Mutations in a nanobody directed at the ribonuclease P protein component

The target is the protein component of ribonuclease P from Spirochaetia, possibly a single domain of it. The site consists mostly of loops, with a few strand and helix residues.

Target sequence: MKRATLKGRTAFADLFSRGRRFHSRNTAIMVLSTADERTLIAFCVSRRTGKAVVRNRIRRKCRVSLEPLMDRLPPGWRIAILPGRSWTTMPAETGTREVIRLLDRAGIQLLDGPEKQPDPSSNSTN

Starting nanobody (VHH) sequence: QVQLVESGGGLVQAGGSLRLSCAASGSISSVNRVGWYRQAPGKQRELVAAIYRDGTTVYADSVKGRFTLSRDNAKNTVYLQMNSLKPEDTAVYYCNVVLRRLYWGQGTQVTVSS

A model of the two together, with the target as the first chain:
């Protein structure tokens, strides 16, 4: 369950200045690797997309659609999801698959399940 | 399943150097991230240094300029060169690989005496 925090202003300044951008038909992402273990994600809708009510609906749909993935994000990333206008009409599953593919192109493979950090002293036997 | 074996820990005086090695049982060239964590007694485990899939490296602020992470993909091995060691670097150091799950080594003790 990852989302933007109060430190997002500084983190997002770095993201937009030094991050890598990837795009597809309906969605873009920006990514930046960090020493901070907590992966943060933001949902950014361009003003060109429409009026505020439309942008808020797109942002909410995107956030809800991606919620099942949040615990599967690997550590150490800052991510901006930039959904386009077509998110208003397309199936949520299509948008989710598109984001997963963009993340993979960026070098961010989802974990198989929620991150679990075993006790290194007791579980080192495999 | 990836197995990780650390080596190179030990006792060293402040100002000294150590080189940690982590040998992986499989390829580390395409993993999400590979690197080192450390945990001192009574403290939370923290990331020390990591190399991401795109080749970028990150370091904890407390070790920048003193520690250098490197990778030998042909040997599936990651190294942590630790210079100018301080007593606060004393900890168990763990190798970590992030693939579709997180894999951990058993840890190697580093003790820096004053």

Numbering is sequential along each chain and follows no antibody scheme. All structures are computed, and each effect comes from comparing predicted interfaces rather than from measurement.

At the start, the binder's CDR1 meets target E37 and Q109, its CDR2 lies against target R20, S33 and W77, and its CDR3 reaches target P75, L111 and D112. Framework residues add contacts around target E37 and P120. Each step mutates the working design, meaning the best binder so far.

Step 1. There is reason to expect that R100N with L102G makes binding to the target much weaker. In CDR3, R100 forms a salt bridge and a backbone hydrogen bond with target D112, while L102 rests against target L111. The variant cannot be placed reliably. Lost charge, lost nonpolar surface or glycine's flexibility could each contribute, and neither mutation is kept.

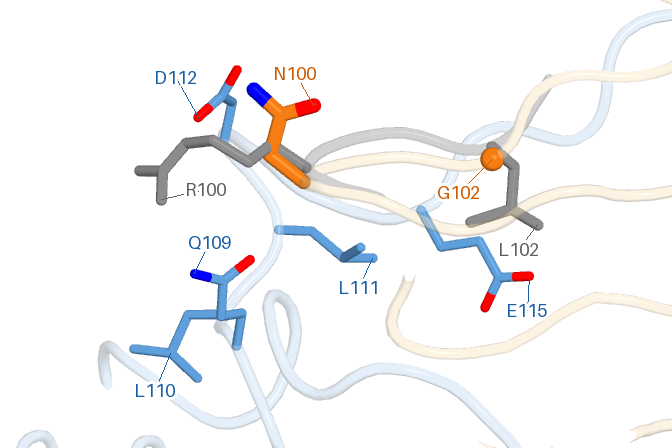
R100N and L102G overlaid on the earlier pose near target L111 and D112, with old side chains gray, new ones orange and target residues blue. These views use one predicted model apiece and draw its polar contacts as dashes; only those that persist from model to model count as bonds in the text.

Step 2. The D54N variant is predicted to bind the target about as well as the working design. D54 in CDR2 forms a salt bridge with target R20, whereas the neutral asparagine only grazes target W77 and A106. The charge pair therefore seems dispensable, but the working design is unchanged.

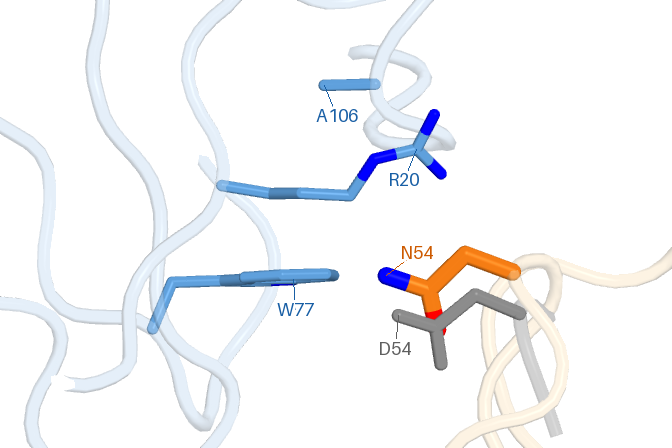
D54N with target R20, W77 and A106.

Step 3. With Y52F, the binder is expected to grip the target better. Y52 in CDR2 lies against target S33 and W77 and hydrogen bonds to the backbone of T34 and G76. Phenylalanine gives up those bonds but packs with S33, G76 and W77, suggesting that the ring's fit matters more than a hydroxyl that is costly to bury. Y52F is carried forward.

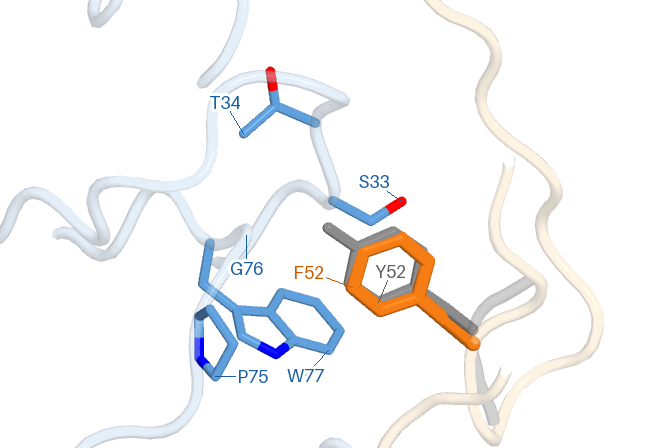
Y52F with target S33, T34, G76 and W77.

Step 4. The predicted consequence of V98W is weakened binding. V98 in CDR3 contacts target P75; tryptophan also reaches L111 and E115, and binder T56 gains a hydrogen bond to target S33. However, binder L102 loses its hold on those same L111 and E115, so the two large side chains may compete for one surface. The working design retains V98.

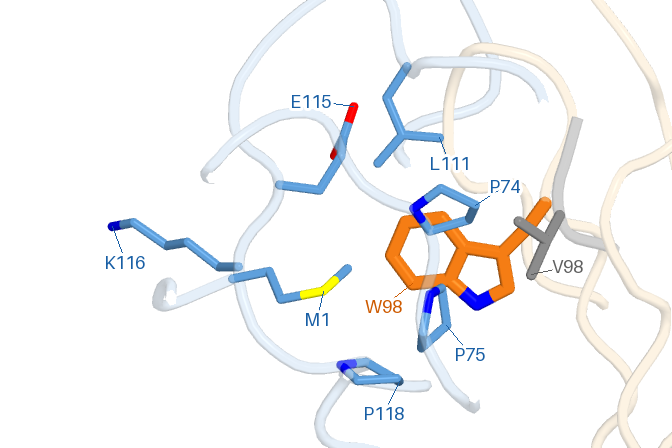
V98W with target P75, L111 and E115.

Step 5. F52L together with R101K is expected to make binding much weaker. Binder F52 sits against target S33, G76 and W77, while R101 in CDR3 only brushes target L111 and D112. No dependable complex emerges, and this step alone cannot separate the two effects. Both mutations are dropped.

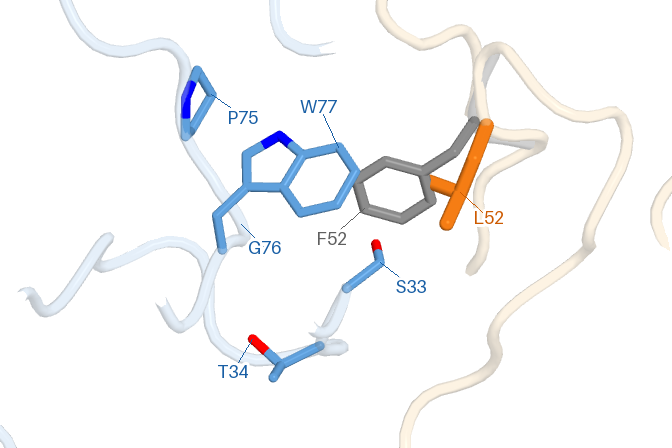
F52L with target S33, G76 and W77.

Step 6. The R33W variant is predicted to bind far worse. R33 in CDR1 forms a salt bridge with target E37 and leans on target P75. The variant's placement is uncertain, but a bulky, neutral ring cannot supply that charge pair, which may explain the loss. R33 stays.

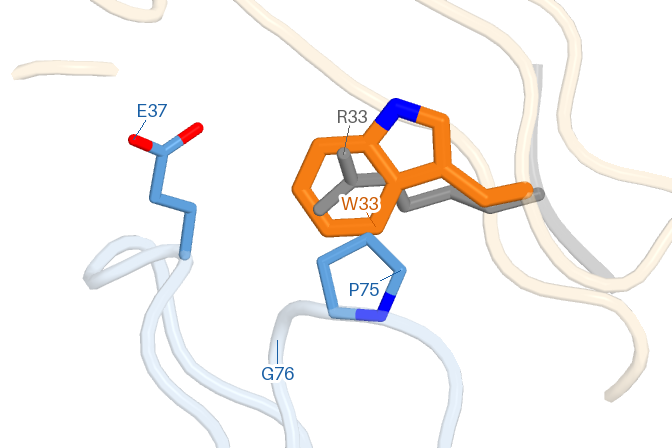
R33W with target E37, P75 and G76.

Step 7. With F52L alone, the modelled grip on the target is far worse. Leucine retains contact with target S33 but loses G76 and W77, and binder V58 parts from target T34. Hydrophobicity without a flat ring appears insufficient, and this mutation could by itself account for step 5. F52 is retained.

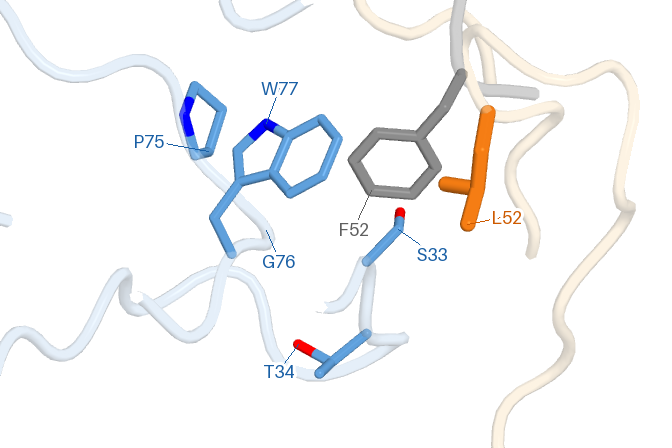
F52L with target S33, T34, G76 and W77.

Step 8. The computed consequence of V98W with L102A is strengthened binding. The pose shifts, W98 extends beyond valine's contact with target P75 to L111 and E115, and binder T56 again hydrogen bonds to target S33. A102 merely skims E115, where leucine covered both it and L111. Since L102A is the only difference from the step 4 variant, the smaller neighbor probably makes room for tryptophan. Both mutations enter the working design.

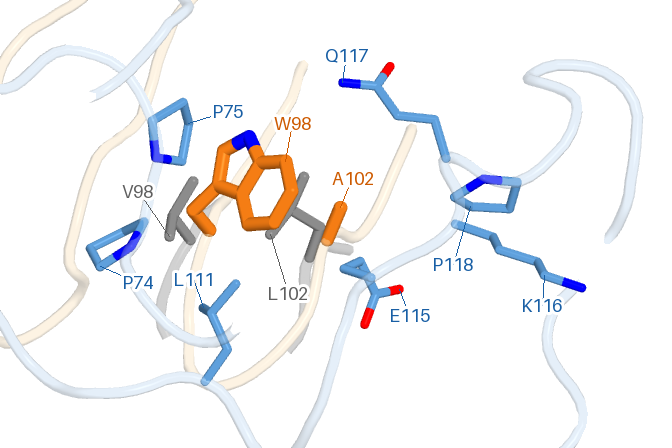
V98W and L102A with target P75, L111 and E115.

Step 9. There is reason to expect that N32M with R33K makes binding much weaker. In CDR1, N32 contacts target P74 and hydrogen bonds to the backbone of target Q109, while R33 pairs with target E37. Methionine lacks the amide, and lysine keeps the charge with a shorter reach. Either could matter, but the variant has no trustworthy pose and is discarded.

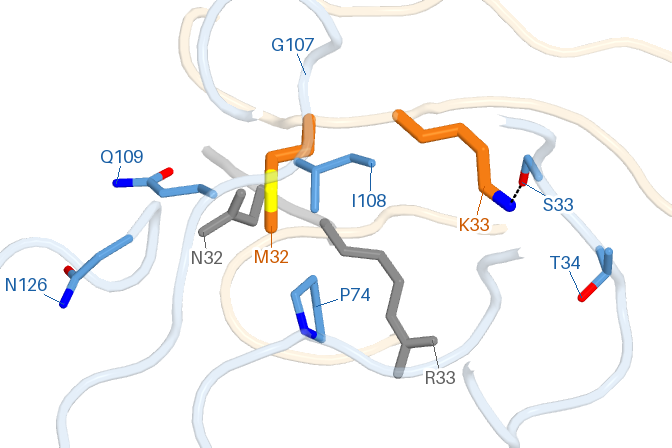
N32M and R33K with target P74, G107, I108 and Q109.

Step 10. The variant carrying F52I and R101K is predicted to bind far worse. Its contacts cannot be assigned with confidence. Removing the ring from target S33, G76 and W77 is the likelier cause, given step 7 and the marginal contacts of binder R101, although neither mutation is isolated. Neither is kept.

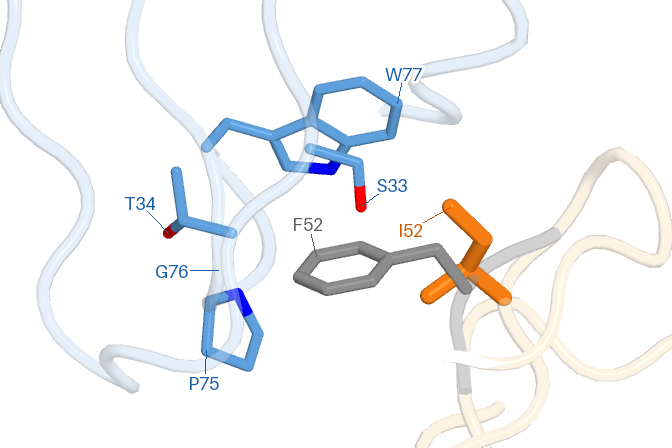
F52I with target S33, G76 and W77.

Step 11. With R33H, the binder is expected to hold the target far less well. Again no reliable arrangement is found. Histidine is shorter than arginine and mostly uncharged, so it probably cannot maintain the salt bridge to target E37 or the contact with P75. R33 remains.

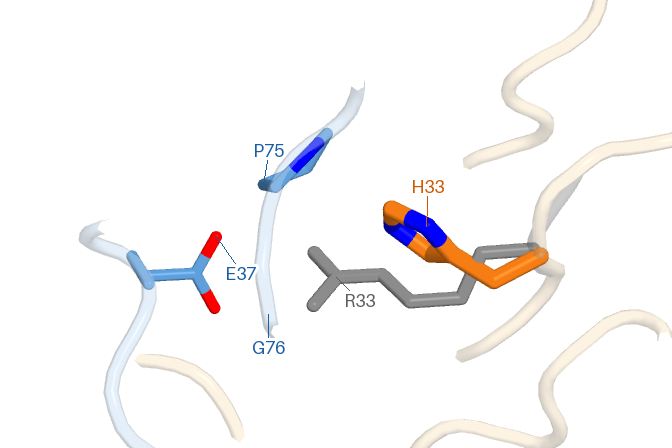
R33H overlaid on the earlier pose, with target E37, P75 and G76.

Step 12. The predicted consequence of D54N, now made alongside F52, W98 and A102, is strengthened binding. The salt bridge to target R20 again disappears, leaving faint contact with R20, W77 and A106. These contacts do not explain the gain, though the contrast with step 2 suggests that it depends on the intervening mutations. D54N is carried forward.

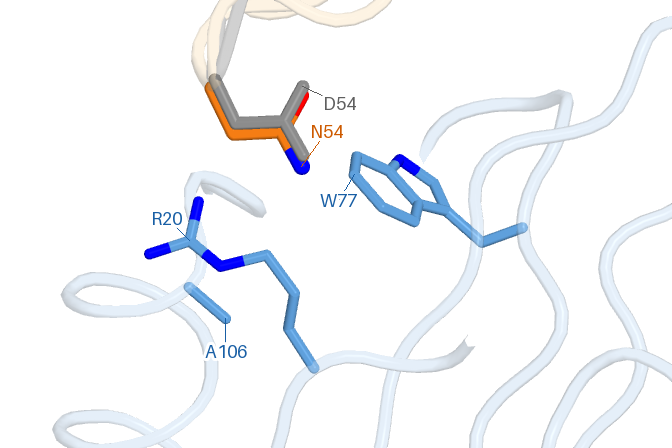
D54N with target R20, W77 and A106.

Step 13. R53L is expected to make binding to the target much weaker. In the working design, R53 of CDR2 forms a salt bridge with D104 on a target helix and lies against target G107. The variant cannot be positioned with confidence, plausibly because leucine offers the acid no partner. R53 is retained.

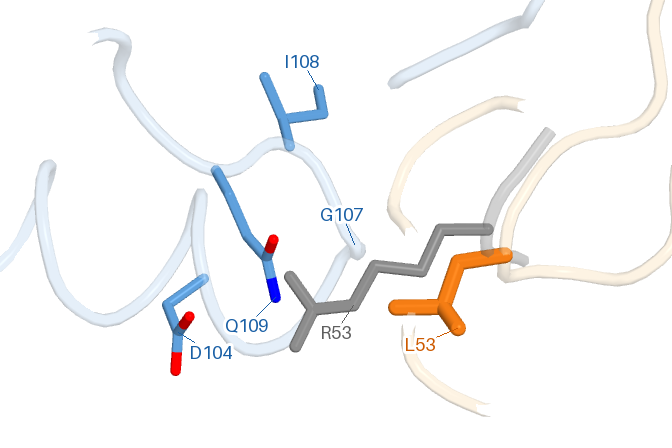
R53L with target D104 and G107.

Step 14. The Y59F variant is computed to bind far worse. The mutation removes a hydroxyl in CDR2, yet both side chains make only glancing contact with target A35. The contacts leave this large loss unexplained, and Y59 stays.

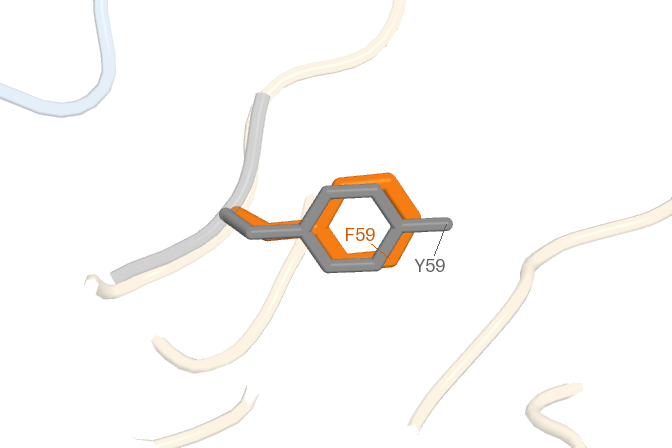
Y59F, with no target residue close enough to be drawn.

Step 15. With W98E, the predicted grip is far worse. Of target P75, L111 and E115, glutamate contacts only L111, and binder N32 loses target P74. A smaller nonpolar surface and a negative charge near E115 are plausible causes. W98 is kept.

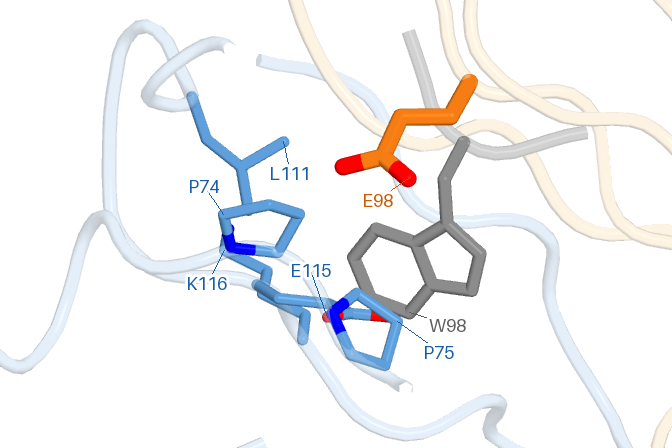
W98E with target P74, P75, L111 and E115.

Step 16. The modelled consequence of F52N is greatly weakened binding. Asparagine hydrogen bonds to target S33 and still touches W77, but loses G76. Binder T56 also loses its bond to S33, and framework Y37 and L47 no longer pack against target E37. A small polar group apparently cannot replace the ring, and the mutation is dropped.

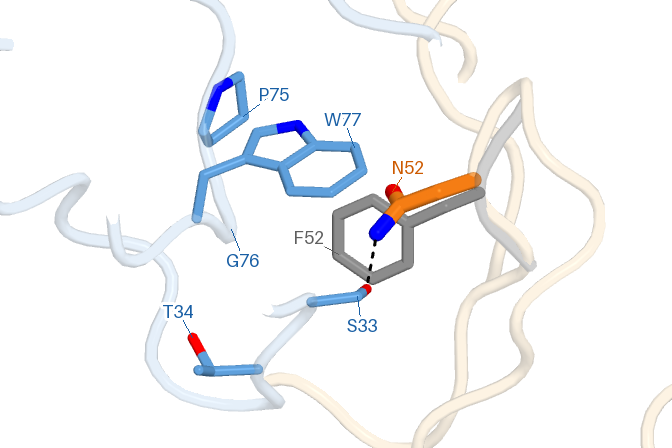
F52N with target S33, G76 and W77.

The best design overall is that of step 12. It carries Y52F, D54N, V98W and L102A and is predicted to bind far better than the starting nanobody.

Final sequence: QVQLVESGGGLVQAGGSLRLSCAASGSISSVNRVGWYRQAPGKQRELVAAIFRNGTTVYADSVKGRFTLSRDNAKNTVYLQMNSLKPEDTAVYYCNVWLRRAYWGQGTQVTVSS

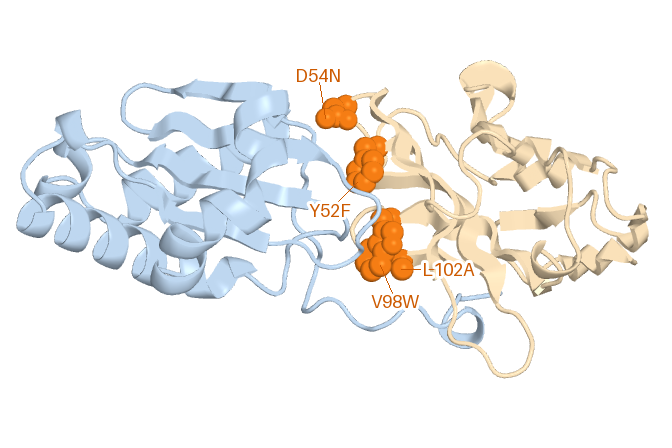
The final complex, with the target pale blue, the binder pale orange and side chains that differ from the start as orange spheres.

The predictions favor two aromatic anchors on the binder: phenylalanine at 52 against target S33, G76 and W77, and tryptophan at 98 across target P75, L111 and E115, accompanied by a small alanine at 102. They also favor arginines at 33 and 53, facing target E37 and D104, and neutral asparagine at 54 once the anchors are present. Binder N32 and R100 bond to target Q109 and D112 and seem worth preserving, although each is mutated only as part of a pair. The framework contacts around target E37 and P120 remain untested. The predictions argue against aliphatic or small polar residues at 52, glutamate at 98, leucine at 102 beside W98, replacing R33 or R53, and removing the hydroxyl of Y59.